Swapping side chains on a minibinder for the SAM domain of StAR-related lipid transfer protein 13

A phenylalanine sits in a loop, its aromatic ring only a few residues from two aspartates and a histidine. It belongs to the target, the SAM domain of human StAR-related lipid transfer protein 13, whose designed partner here is a helical minibinder of 92 residues.

The target sequence is: QQEIEAKEACDWLRAAGFPQYAQLYEDSQFPINIVAVKNDHDFLEKDLVEPLCRRLNTLNKCASMKLD

The starting binder is: SPEEEEEEEIEETTEAIKERIEELLEMADELMEEMKDDKKIIRYLKRKKKRLNEAYEELKAGGLSFDELLEIAREMAVIKVGFEIIKEKANQ

Structure prediction before any mutation:
């Protein structure tokens, strides 16, 4: 279930034009600082930034739970 | 000596991060030229260059723990993604 959620989040990231964030997760570069992403992407529309941050939060949670 | 081995590992990690920052600073300059008419992107790039220079000086001064080095490395990875997103936009 978590593996499915992580895959769906990565698929969304790639389709939405954020393959680089999906790649960070696959490269084990987590947790991603969501506040920093929100503050650093003010050059994008807010409607795009909110779903981006939602998927990154999902990936942070999935990565944290794999440690068990 | 064992103490020298630990110090060498920290120094190697520090130098690797400094090299990443140097690459990011070059990329920022390229993007600023490519995106010079986009006020929001230029403001973002200037902000990140300032942070990159601050991190570089912090690393150059030394004395950082592994945890501090790791945090800077993660921050640089996010900055790199931001630059790559902007680069893709410039190519469109």
């Amino acid at each position: 279930q978590q593996e499915i959620e992580a895959k769906e989040a990565c698929d969304w990231l790639r389709a939405a034009g954020f393959p680089q964030y999906a790649q960070l997760y696959e490269d084990s570069q987590f947790p991603i600082n969501i506040v920093a992403v929100k503050n650093d992407h003010d050059f994008l529309e807010k409607d795009l930034v909110e779903p981006l941050c939602r998927r990154l939060n999902t990936l942070n949670k999935c990565a944290s739970m794999k440690l068990d | 000596s064992p103490e020298e081995e630990e110090e060498e590992e920290i120094e190697e990690t520090t130098e690797a991060i400094k090299e990443r920052i140097e690459e990011l600073l070059e990329m920022a300059d390229e993007l600023m030229e490519e995106m010079k008419d986009d006020k929001k992107i230029i403001r973002y790039l200037k902000r990140k260059k300032k942070r990159l220079n601050e991190a570089y000086e912090e690393l150059k001064a030394g004395g950082l723990s592994f945890d501090e080095l790791l945090e800077i490395a993660r921050e640089m990875a996010v900055i790199k993604v931001g630059f790559e997103i902007i680069k893709e936009k410039a190519n469109q």

All structures and outcomes are computed predictions, and nothing is measured. Each step is compared with the baseline, the best design so far. At first that is the starting binder, which cannot be placed on the target with confidence.

Would you expect V81N+I85H to help this binder engage the target? No, predicted engagement seems just as poor. Both swaps replace hydrophobic side chains on the binder's third helix with polar ones. Neither version settles into a reliable position, so there are no contacts to interpret, and the baseline stays.

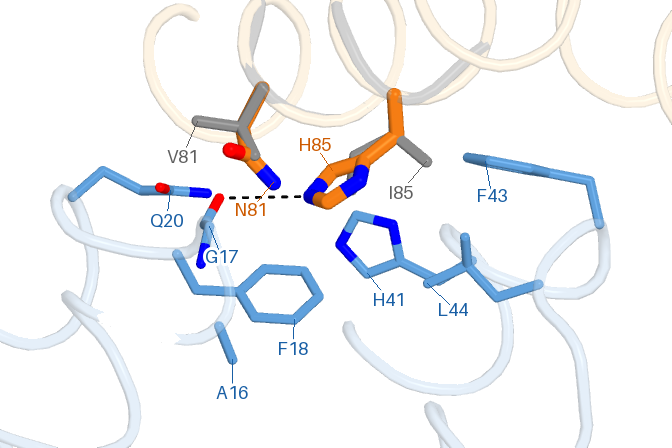
V81N+I85H is shown near target F18, Q20, H41 and F43, with the old binder laid onto the new pose, old side chains gray, new ones orange and target residues blue. In every panel, a dashed line is a polar contact in that particular model; some don't hold up in repeat predictions, and the text doesn't count them.

Assuming the A77Q+I85L variant were built, would it beat the baseline at binding the target? Probably not; they are predicted to be about even. On the third helix, a methyl group gives way to a longer amide and isoleucine to its isomer. The binder's placement remains uncertain, and neither swap is kept.

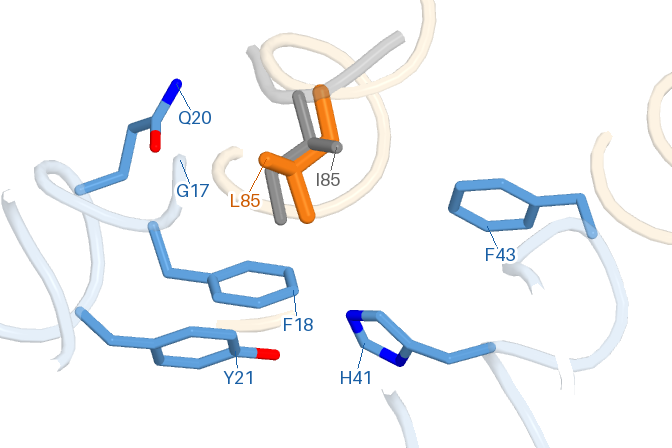
I85L is shown with target F18, Y21, H41 and F43.

Is Y44H+I79K tolerated without loss of affinity? Yes, and predicted affinity even improves. The binder now has a credible position. H44, on its second helix, lies against target D40 and F43 and hydrogen bonds to D42 and the backbone of D40. K79, on its third helix, forms a salt bridge with target D40, which isoleucine cannot do. Both plausibly suit this acidic patch, though this step cannot divide the credit. The pair enters the baseline.

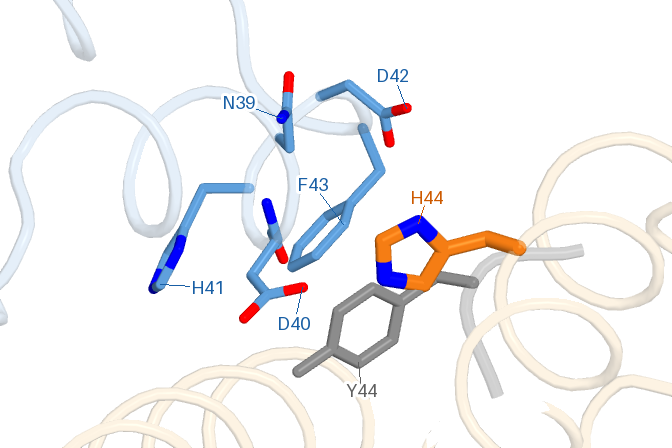
Y44H is shown beside target D40, D42 and F43.

Does R74H+I85G disrupt the binder's association with the target? Yes, modelled association suffers badly. In the baseline, binder R74 hydrogen bonds to the target backbone at Q29, F30 and P31, while I85, farther along the third helix, rests on target F18 and F43. Histidine has less reach, glycine has no side chain, and the variant loses its reliable placement. Either loss could be responsible, and both swaps are dropped.

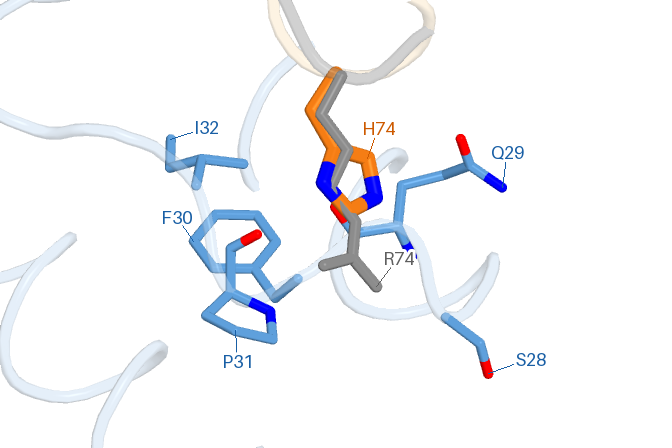
R74H is shown beside target Q29, F30 and P31.

Is H44Y+E57D+E84M an upgrade? No, it is predicted to be more of a sidegrade. Binder Y44 keeps the contacts with target D40 and F43 but loses the hydrogen bond to D42. Binder position 57, on the second helix, has no lasting contact either way, and M84, on the third, leans on target Q20, which glutamate only grazed. Gains elsewhere, including a salt bridge from binder K48 to target D40, may offset the losses. The baseline stands.

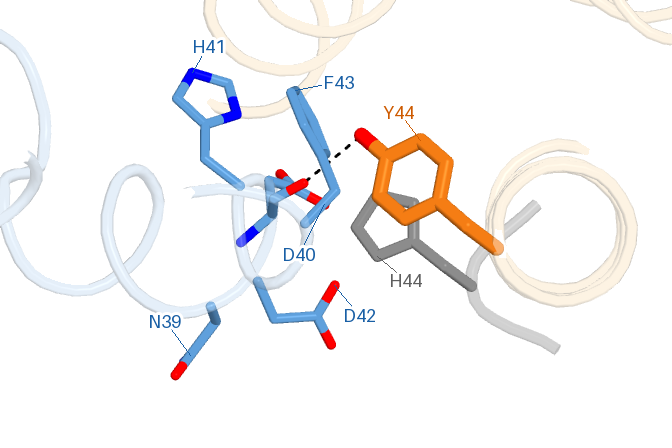
H44Y is shown with target D40, D42 and F43.

Would you expect H44Y+G82N to help engagement? No, it is expected to hinder engagement greatly. No dependable arrangement remains, and the pair is discarded. Since Y44 is tolerated in the previous step, suspicion falls on G82N. Binder G82, on the third helix, just brushes target D40, H41 and F43, so there may be no room for a side chain.

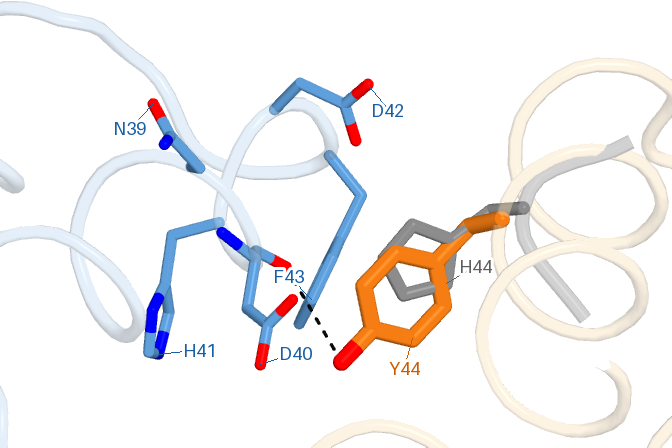
H44Y is shown alongside target N39 through F43.

Assuming K39E+H44Y were built, would it outbind the baseline? Probably not; the prediction puts them roughly level. Binder position 39, on the second helix, makes no steady contact with either charge. Binder Y44 again holds target D40 and F43 without the bond to D42, while binder K48 again gains a salt bridge to target D40. Either ring seems serviceable at position 44, and the baseline is unchanged.

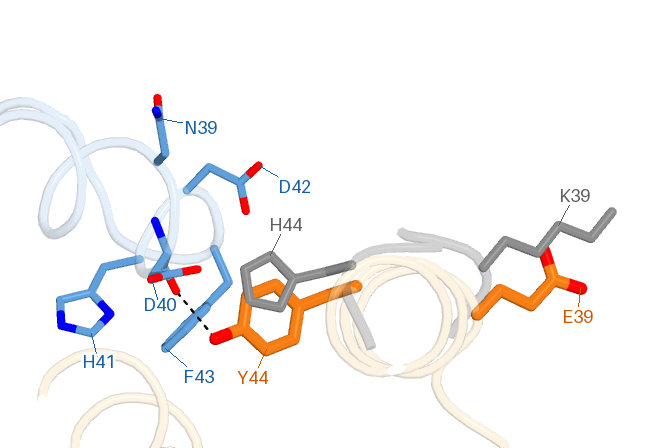
K39E+H44Y is shown with target D40, D42 and F43.

Is V78I+E84Q+I85L tolerated without loss of affinity? Yes, and computed affinity rises, so all three swaps carry forward. On the third helix, the larger I78 keeps target V37 and D40 and trades I32 for A36. Binder Q84 skims target Q20, as glutamate did. Binder L85 keeps target F18 and F43 and adds H41, which binder V81 now also meets. Closer packing around that histidine may explain the gain, but no swap is isolated.

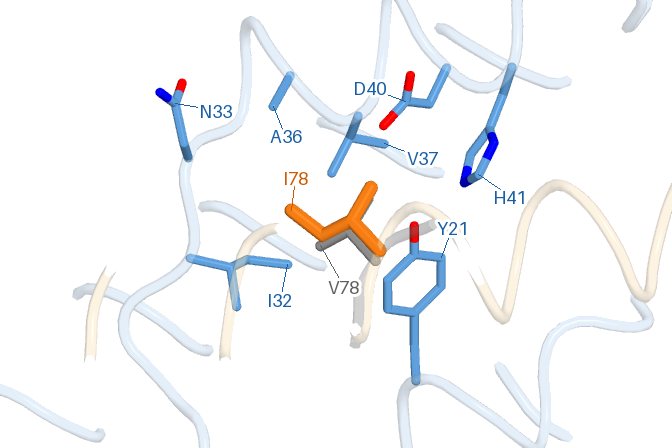
V78I is shown among target I32, A36, V37 and D40.

Does R74H+K79I disrupt association? Yes, predicted association weakens. Binder H74 loses arginine's hydrogen bonds to the backbone of target Q29 and P31 and scarcely reaches Q29. Binder I79 gives up the salt bridge with target D40 for a glancing touch. Both polar losses probably matter, in unknown proportion, and the baseline stays.

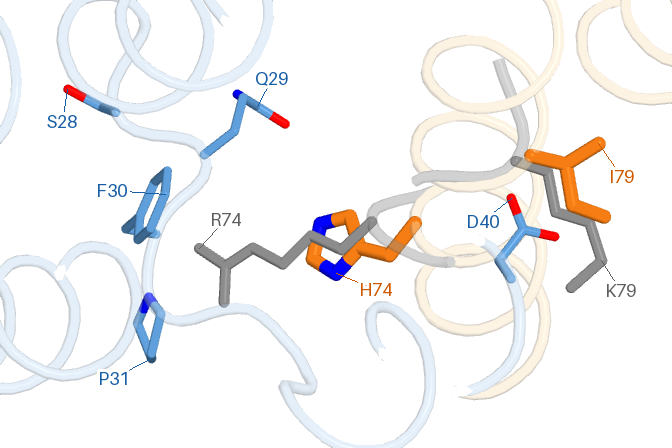
R74H+K79I is shown with target Q29, P31 and D40.

Is R74M+I86V an upgrade? Yes, a predicted upgrade, and it becomes the baseline. Binder M74 also forfeits the backbone hydrogen bonds, but it settles against target Q29 and I32. Binder V86, on the third helix, contacts target F43 as isoleucine did. This suggests that position 74 needs reach more than charge: arginine and methionine are both long and flexible, whereas histidine is not. The contribution of V86 cannot be separated.

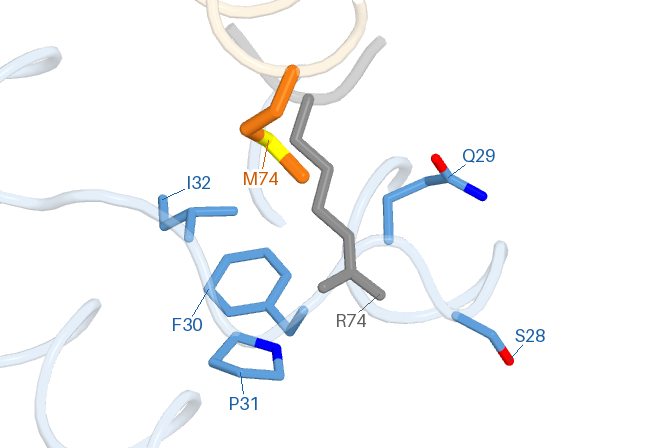
R74M is shown beside target Q29, P31 and I32.

Would you expect H44Y+I78V+K79I to help the binder engage? No, modelled engagement is far poorer, and the swaps are rejected. Binder Y44 loses the hydrogen bond to target D42. V78 shifts from target D40 toward I32, N33 and H41, and I79 has no lasting contact where lysine formed a salt bridge. Because H44Y is tolerated earlier and both steps containing K79I fall short, the lost charge pair is a likely cause, perhaps compounded by the smaller valine.

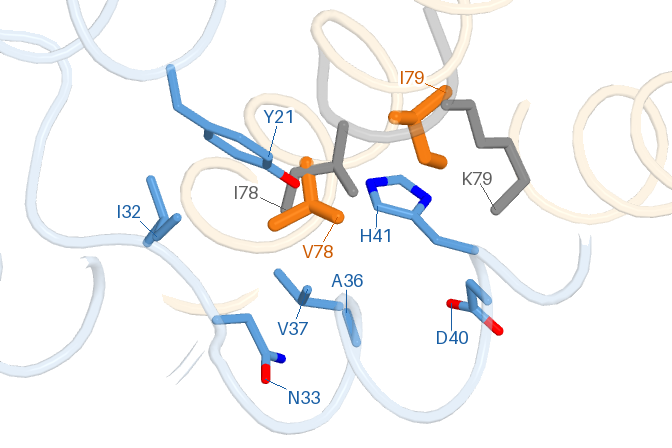
I78V+K79I is shown with target I32, A36, V37, D40 and H41.

Assuming H44Y+G82L were built, would it beat the baseline at binding? Probably not; it is predicted to fall far short. The binder can no longer be placed reliably, and the baseline holds. Both a polar and a hydrophobic replacement for binder G82 now accompany this collapse, which points to crowding near target D40, H41 and F43, although neither is tested without H44Y.

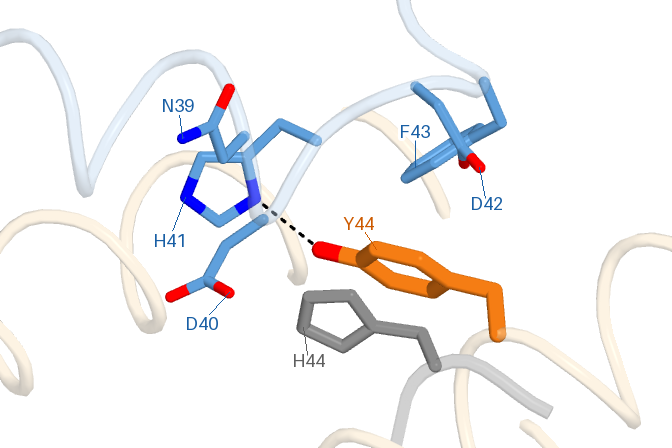
H44Y is shown near target D40, H41, D42 and F43.

Is V81I+V86I tolerated without loss of affinity? Yes, predicted affinity even improves, and both swaps are kept. Each adds one carbon on the third helix. Binder I81 meets target Q20, Y21 and H41, and binder I86 meets target F43, the same partners the valines had. Binder Q84 also gains a hydrogen bond to target Q20. Since position 86 changes in opposite directions in two improving steps, fuller packing at 81 is the likelier explanation.

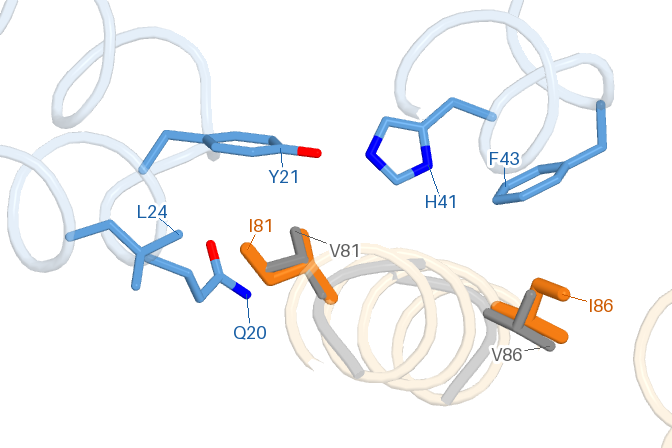
V81I+V86I is shown with target Q20, Y21, H41 and F43.

Does K40R+Q84L+I86F disrupt association? Yes, computed association is severely disrupted, so the baseline remains. Binder R40, on the second helix, only grazes target D42 and F43, as lysine did. Binder L84 cannot keep the hydrogen bond to target Q20. Binder F86 still contacts target F43, but binder I41 and H44 lose their packing on that ring. The bulky phenylalanine may displace these neighbours, though the lost hydrogen bond could also contribute.

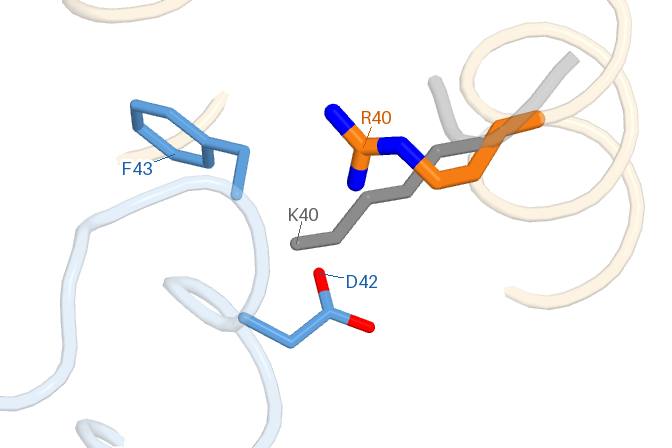
K40R is shown beside target D42 and F43.

The best design overall is the baseline reached with V81I+V86I. It differs from the start by Y44H+R74M+V78I+I79K+V81I+E84Q+I85L, has a confidently modelled interface, and is predicted to bind far better.

Its sequence is: SPEEEEEEEIEETTEAIKERIEELLEMADELMEEMKDDKKIIRHLKRKKKRLNEAYEELKAGGLSFDELLEIAMEMAIKKIGFQLIKEKANQ

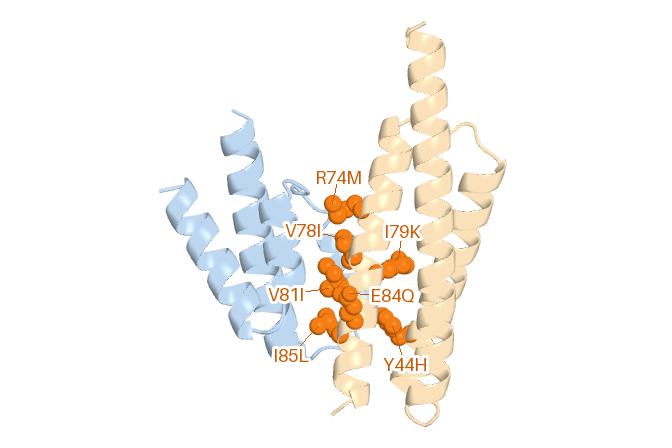
The whole final complex is shown with the target pale blue, the binder pale orange and side chains that differ from the start as orange spheres.

For this target, the predictions favor positive charges and hydrogen bonding groups facing the acidic D40 and D42. Binder K79 and K48 pair with the first aspartate and binder R47 with the second, while histidine or tyrosine at binder position 44 lies across target D40 and F43.

They also favor aliphatic packing along the binder's third helix: a long methionine at 74 for target Q29 and I32, isoleucine at 78 for target A36 and V37, isoleucine at 81 for target Y21 and H41, and leucine at 85 for target F18, H41 and F43. Binder I41 and an isoleucine or valine at 86 complete the cover of target F43, and glutamine at binder 84 offers a hydrogen bond to target Q20.

The changes to avoid, all inferred from combined swaps, are adding bulk at binder G82, removing the charge at 79, putting histidine at 74, stripping the side chain from 85, and combining an aromatic ring at 86 with a hydrophobic residue at 84.